# Nanobody variants against the TrkA RCK C-terminal domain

Our target was the RCK C-terminal domain of the Trk system potassium uptake protein TrkA from Haemophilus influenzae.

Target sequence: KNVATLRHGIAEAIEIVAHGNVNTSNIVGRKIGELRLPMGIIIGALLRGNDVIIARRQVIIEEGDHIVIYLSDKKNVPEIEKLFQP

Starting nanobody, numbered sequentially along the chain: QVQLQESGGGLVQAGGSLRLSCTTSGFTRSFYLISWFRQAPGEEREFVGEISSFFSYARYADSVKGRFTISRDNAKNTFYLQMNSLKTEDTAVYYCARFIGPDGDYAPDNYDPWGQGTQVTVSS

Folding the sequences together gives this model.
Amino acid sequence: KNVATLRHGIAEAIEIVAHGNVNTSNIVGRKIGELRLPMGIIIGALLRGNDVIIARRQVIIEEGDHIVIYLSDKKNVPEIEKLFQP
Amino acid sequence: QVQLQESGGGLVQAGGSLRLSCTTSGFTRSFYLISWFRQAPGEEREFVGEISSFFSYARYADSVKGRFTISRDNAKNTFYLQMNSLKTEDTAVYYCARFIGPDGDYAPDNYDPWGQGTQVTVSS
């Protein structure tokens, strides 16, 4: 997992791998739009193999995707990481 | 099968309080959103508020902010709508529903399933 600090630590970008399947994961098999995340948490892109996919509302998250997430408050990092745990 | 069941409706005097419950069953994932809607006779369903099963946030319609509070008890698979300072215009059938997206608004088409509803009647 990778973390990048933006705007002098005001915001962060993290990369988390989507593990599991539709039966074990909170996010695999779901559309970006149905996650309706809290204010200040935005899924920006998915890295799928060699492809960069813009995180549009109808894009479905697949196992193995690297999800790029922007956070305006780094206090939310642990809670987001838990969401991606099977 | 995913199911929602509302309870706790009834008759209450204006200025009073009432707590509704929405019991969930059949959910296979730990992250989902539950919304409360209400429908007065001859009206369209109106968004009341929404809460996450996972994150610590809730959203409310302007008409109920400060008077209604949504909470949850994950151990009981139950969500609550605490209604305080009730007004006669709060009279409606109250529903809970699961958000299924992918649109970002509160249109009823973004929700499935719906509970059967529970009647709240506020007398003057």

Every structure and outcome here was predicted by a model, and none was tested experimentally.

## CDR2 and CDR3

The F54E+F55W substitutions greatly reduced predicted affinity compared with the starting nanobody, our first incumbent. In CDR2, F54 had rested on target helix residues K82 and L83, and F55 among target L37, P38, E79, I80 and L83. The variant could not be placed reliably. A carboxylate may have been costly on this largely hydrophobic patch, though its effect was not separated from the tryptophan's.

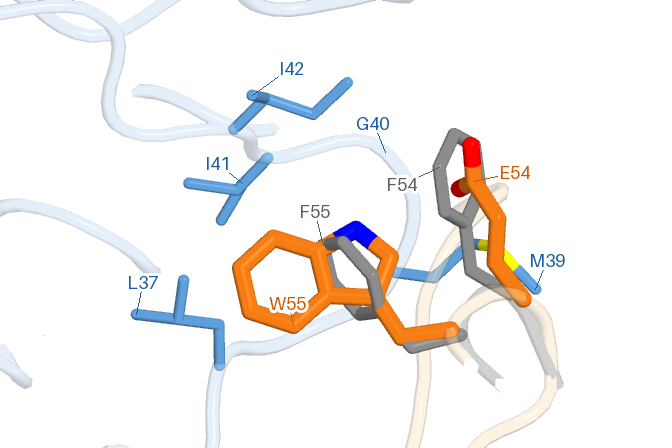
F54E+F55W, old binder overlaid on the new pose, with old side chains gray, new ones orange, and target L37, M39 and I41 blue. Here and below, any dashes link polar atoms that lie close in one sampled model; only those that persist from model to model count as bonds in the text.

Next came F99V+P102D, predicted to bind about as tightly as the incumbent, which stayed. In CDR3, valine gave up most of the ring's contact with target E34 and R36. Aspartate traded proline's contacts with target K31, G33 and R57 for a salt bridge to K31 and a hydrogen bond to Q58, but sat near the negative E34. Gains and losses may have cancelled.

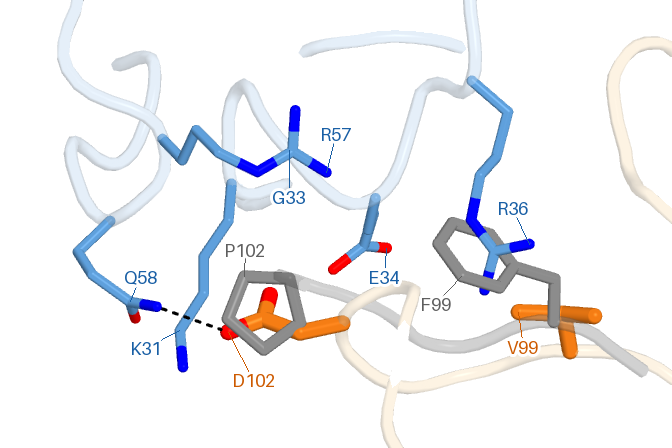
F99V+P102D with target K31, E34, R36 and Q58.

The binder with F99V+D103G was a weaker predicted hit than the incumbent. Valine still touched target R36, but not E34. Binder D103 had only grazed target R36 and R57, and glycine made a backbone hydrogen bond to the latter. A smaller side chain combined with a more flexible backbone may have left CDR3 less well supported.

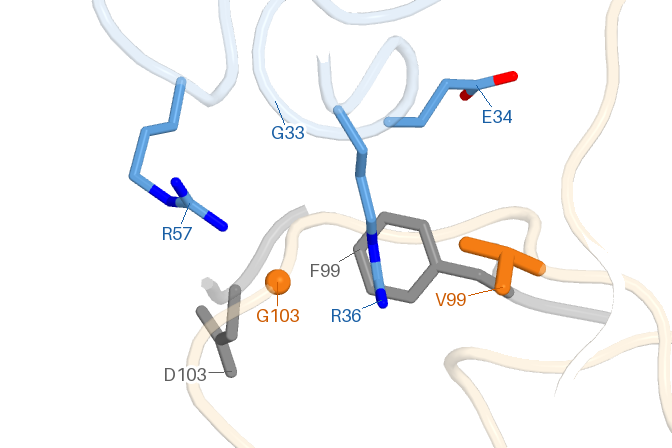
F99V+D103G with target G33, E34, R36 and R57.

Relative to the incumbent, L33P+P102V weakened the modelled association. Binder L33 had leaned on target R36, and binder P102 on target K31 and G33. No dependable pose emerged to show what replaced these contacts. Proline lacks a backbone NH and might have distorted the end of CDR1, while removing a proline might have loosened CDR3.

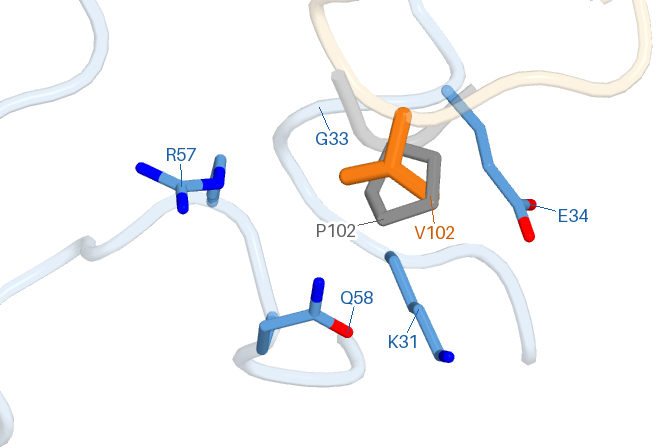
P102V with target K31, G33 and R57.

## Around target N26 and R36

Upon S30L+E50A, the complex was predicted to form far less readily. Binder S30 had hydrogen-bonded to target N26, and binder E50 had formed a salt bridge with target R36. Neither replacement side chain could do that polar work, a plausible cause of the loss, although the new binding geometry was uncertain.

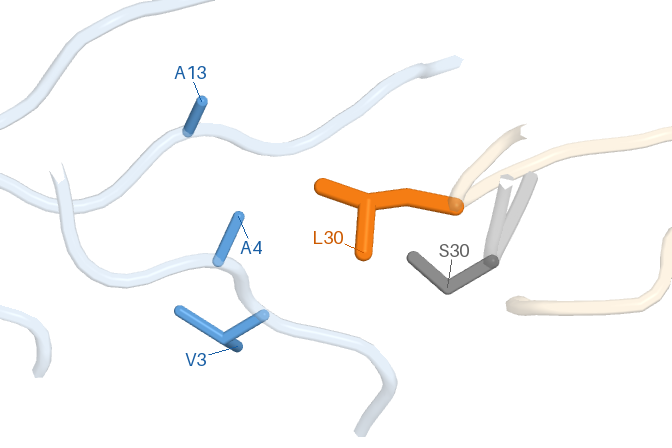
S30L, old binder overlaid on the new pose, with target V3, A4 and A13.

The G101K+Y111Q substitutions sharply reduced computed affinity. In CDR3, G101 had just brushed target G33 and E34, while Y111 had hydrogen-bonded to target R36. With no trustworthy pose, we could only speculate: lysine may have crowded a turn suited to glycine, or the shorter glutamine may have failed to reach the arginine.

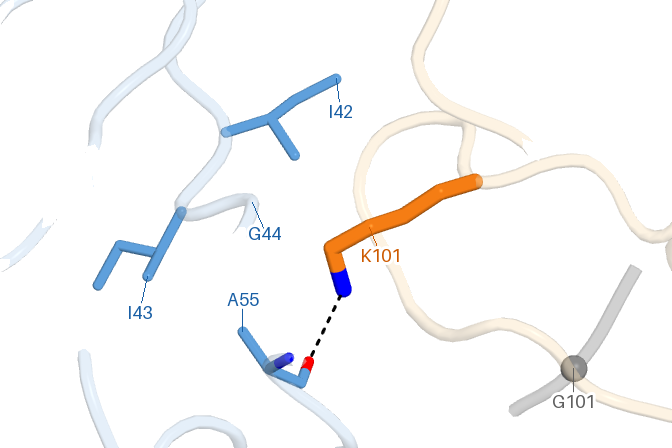
G101K, old binder overlaid on the new pose, with target I42, I43, G44 and A55.

The next design carried E50Q+R59L, and it was predicted to bind more loosely than the incumbent. Both original side chains had touched target R36, the glutamate attracting it and the arginine presumably repelling it. Relieving that repulsion perhaps could not repay the lost salt bridge, but the model settled on no clear arrangement.

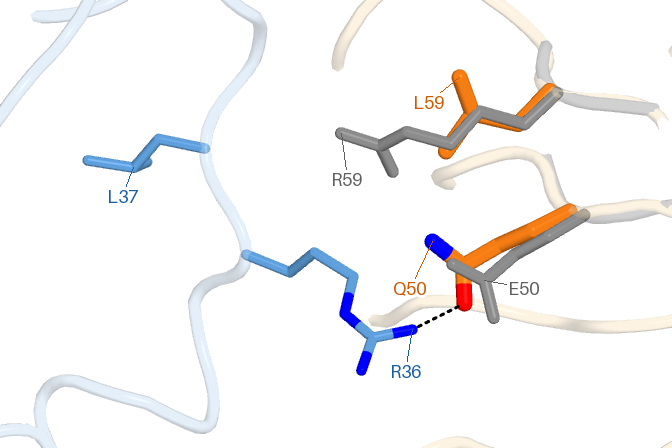
E50Q+R59L with target R36 and L37.

With R29N+G101K, the binder was a far weaker computed hit than the incumbent. In CDR1, R29 had hydrogen-bonded to the target backbone at V22, S25, N26 and V28, a network that asparagine was probably too short to span. The pose was unreliable, however, and both designs containing G101K had fared very poorly, so the lysine was also a suspect.

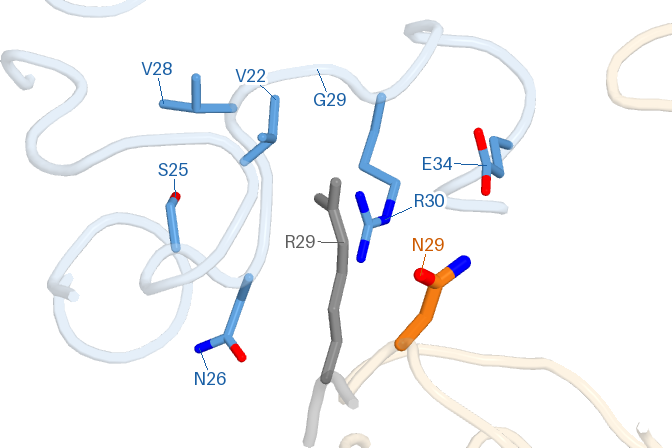
R29N with target V22, S25, N26 and V28.

Relative to the incumbent, L33Y+G104D left the predicted association about the same and was not kept. Tyrosine preserved leucine's contact with target R36 and added hydrogen bonds to the target backbone at L35 and R36. Aspartate replaced glycine's backbone bond to that arginine with a salt bridge. Elsewhere, binder F55 lost target L83, one of the losses that may have offset these additions.

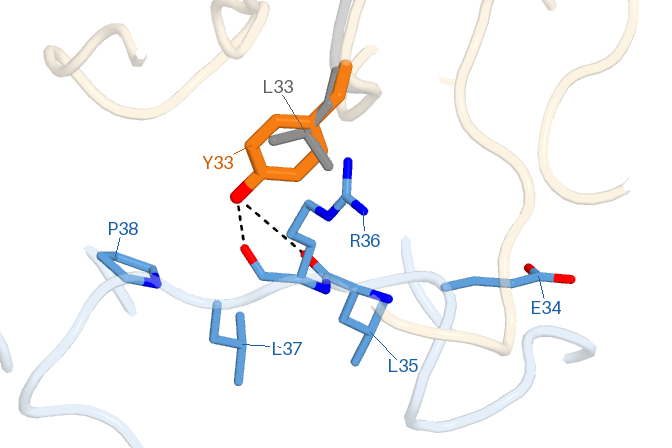
L33Y with target L35, R36 and L37.

## The hydrophobic patch and the CDR3 tip

Upon F55W+I100Y, the modelled complex formed about as readily, and the incumbent remained. Tryptophan kept phenylalanine's contacts, reached target I41 and hydrogen-bonded to the target backbone at L35 and R36. Binder position 100 went from skimming target E34 to no stable contact. The patch apparently had room for a larger ring, which pointed toward F54E as the likelier problem in the first design.

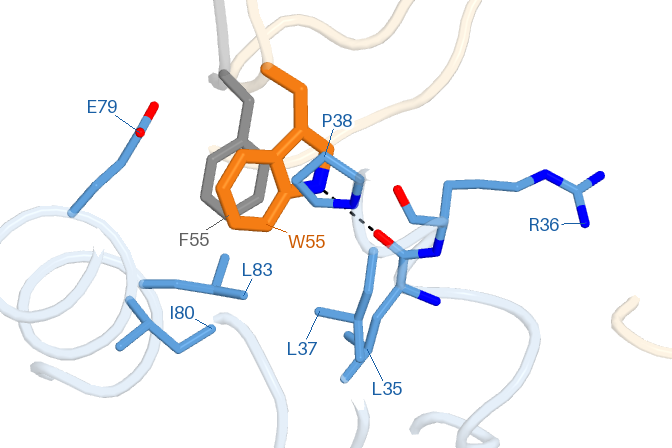
F55W with target L35, R36, L37, P38, I80 and L83.

The F54I+P102I substitutions greatly enhanced predicted affinity, and this design became the incumbent. Binder I54 retained target K82 and L83 and added E79 on the same helix. Binder I102 retained target K31 and G33, and lay against R57 where proline had made a backbone hydrogen bond.

Neighboring CDR2 residues also gained partners: F55 reached target I41, the S56 backbone bonded to target E79, and Y57 met target M39 while losing its bond to the target R36 backbone. Branched hydrophobic side chains may have seated the loops more snugly, but neither isoleucine was tested alone.

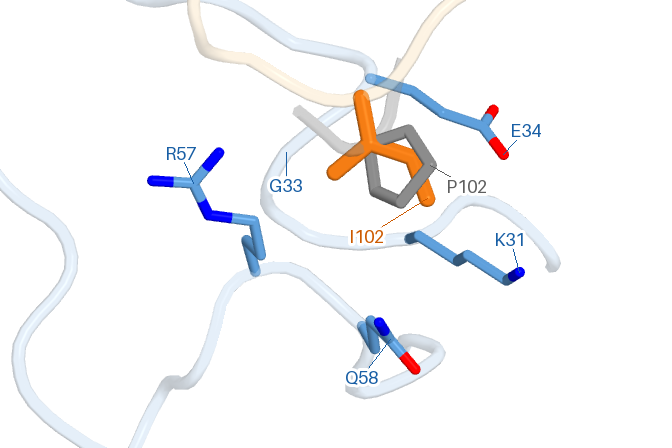
P102I with target K31, G33 and R57.

## The rim around target P38

Then came R59Y+Y106D, predicted to be a far looser binder than the new incumbent. Tyrosine kept the arginine's hydrogen bond to the target L37 backbone and added contacts with target P38 and M39. Aspartate exchanged aromatic packing against target R36 for a salt bridge. Meanwhile, the backbones of binder G104 and D105 let go of R36, suggesting that the loop's fit around this arginine mattered more than an extra charge pair.

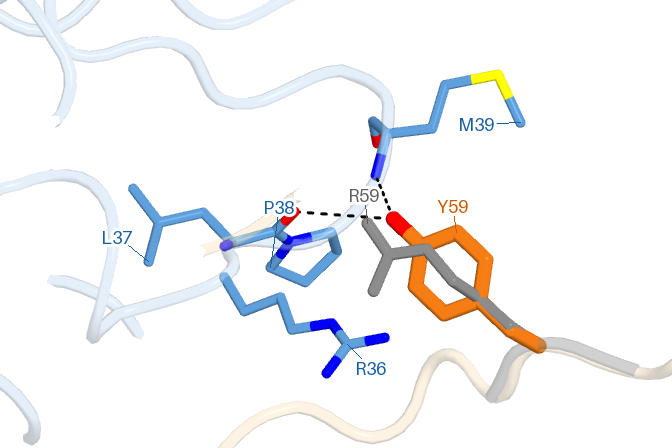
R59Y with target L37, P38 and M39.

The binder with F31Y+Y57D was a slightly stronger predicted hit and took over as incumbent. In CDR1, Y31 preserved the ring's contacts with target N26, L35 and L83 and added a hydrogen bond to the L35 backbone. In CDR2, D57 stayed against target P38 and lost M39, gaining a salt bridge to target K75 and a hydrogen bond to N76. Either substitution could have supplied the small benefit.

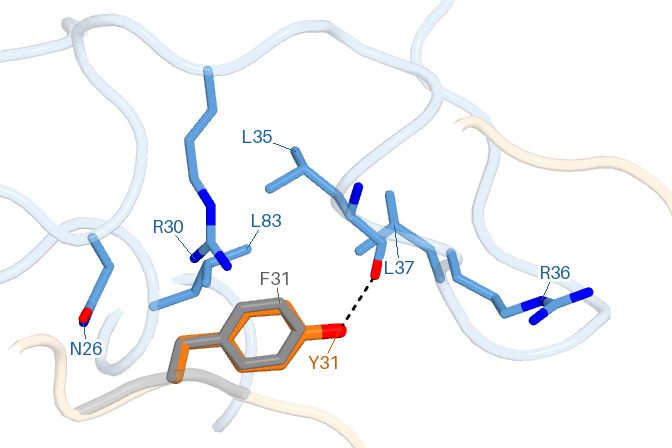
F31Y with target N26, R30, L35 and L83.

Relative to that incumbent, D57Y+D105Q hardly altered the computed association and was set aside. Restoring tyrosine recovered target M39 at the expense of K75 and N76, hinting that the salt bridge was dispensable. Binder position 105 held target R36 through its backbone both before and after, which may explain why a different side chain was tolerated.

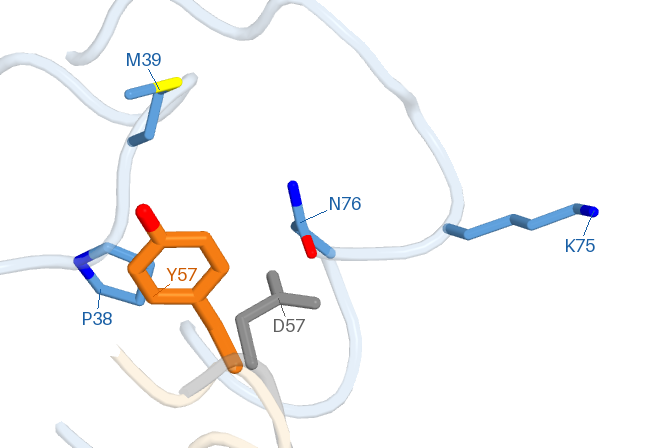
D57Y with target P38, M39, K75 and N76.

Upon S30H+D57S, the complex was expected to form about as readily, so the incumbent held. Histidine kept the backbone hydrogen bond to target N26 but lost the one from serine's side chain. The new serine at binder position 57 abandoned target K75 and N76 and scarcely reached P38. These polar side-chain contacts seemed to contribute little overall.

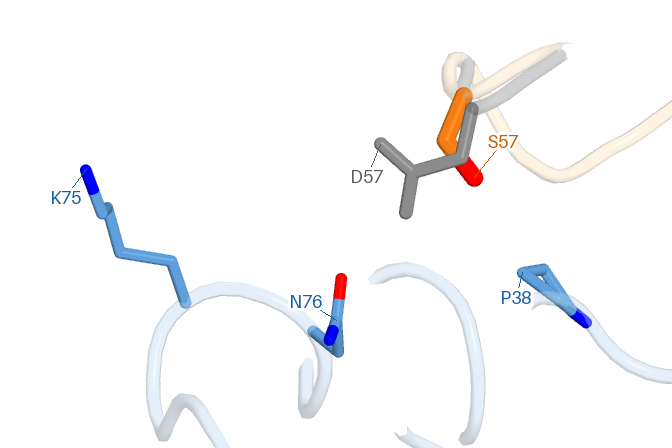
D57S with target P38, K75 and N76.

## The loops flanking target R36

The L33V+F99V substitutions reduced predicted affinity. Both valines still touched target R36, but CDR3 changed its grip: backbone hydrogen bonds to that arginine moved from binder G104 and D105 to G101 and I102. Shrinking both side chains together may have left the arginine less closely enclosed.

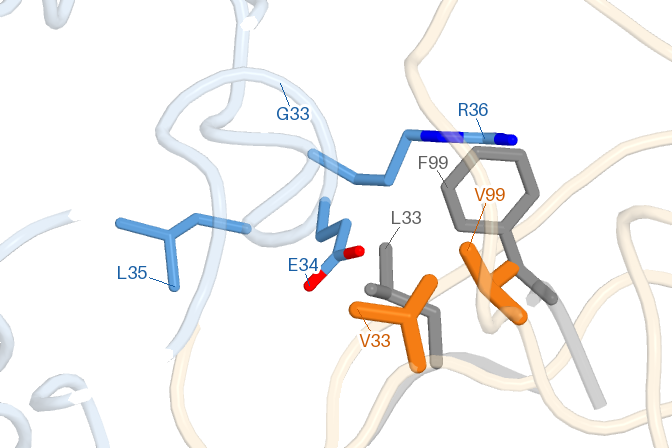
L33V+F99V with target G33, E34, L35 and R36.

Another design carried L33V+D103S, and it was predicted to bind slightly more tightly, becoming the incumbent. Valine maintained leucine's contact with target R36. Binder position 103 left target G33 and R57 and made a backbone hydrogen bond to R36, as binder G104 lost its own. Binder F99 and I102 both gained contact with target E34. Valine at position 33 thus appeared acceptable with the F99 ring present, though its own contribution was not isolated.

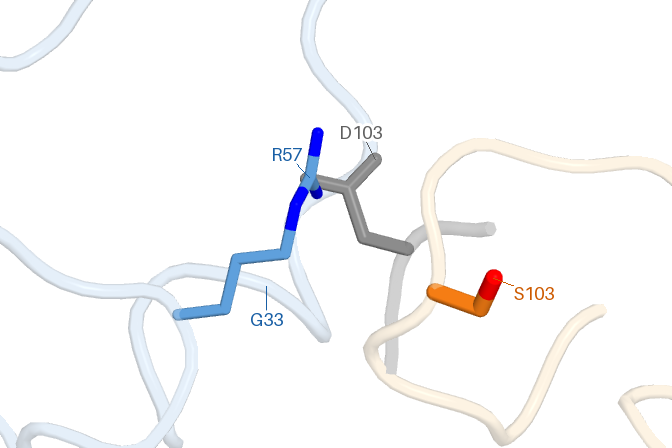
D103S with target G33 and R57.

With D57T+G104P, the binder was a comparable predicted hit and did not replace the incumbent. Threonine kept target P38 but shed both the bonds to target K75 and N76 and the like-charge approach to E79. Proline made a backbone hydrogen bond to target R36, which glycine had only brushed. These changes may simply have balanced.

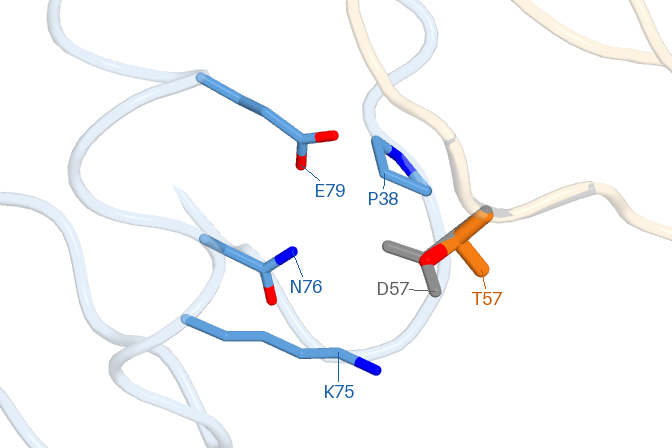
D57T with target P38, K75, N76 and E79.

## The whole interface

The best design overall carried F31Y+L33V+F54I+Y57D+P102I+D103S. It was predicted to bind far better than the starting nanobody, with a confidently modelled interface.

Its sequence was: QVQLQESGGGLVQAGGSLRLSCTTSGFTRSYYVISWFRQAPGEEREFVGEISSIFSDARYADSVKGRFTISRDNAKNTFYLQMNSLKTEDTAVYYCARFIGISGDYAPDNYDPWGQGTQVTVSS

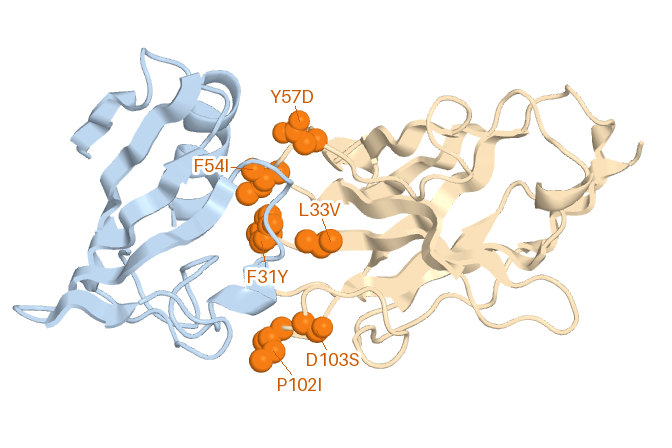
The final complex, with the target pale blue, the binder pale orange, and side chains that differ from the start as orange spheres.

So what did this target want from a binder? The predictions favored hydrophobic side chains at binder positions 54 and 102, where the paired isoleucines gave the largest gain, and an aromatic ring at 55 against the patch around target L37, I80 and L83. In CDR1, the favored designs kept R29 to span the target's loop backbone and an aromatic residue at 31.

They also enclosed target R36, using binder E50 for opposite charge, F99 and Y106 for packing, leucine or valine at 33, and hydrogen bonds from Y111 and the CDR3 backbone. Binder position 57 accepted varied side chains, and 104 and 105 tolerated the replacements tried.

Because substitutions came in pairs, the warnings were tentative. The predictions disfavored designs that put a charge at binder position 54, lysine at 101 or proline at 33, neutralized E50, replaced R29, Y106 or Y111, or shrank 33 and 99 together. Added salt bridges brought no consistent benefit, and the predictions appeared to favor close hydrophobic packing with a well-enclosed target R36.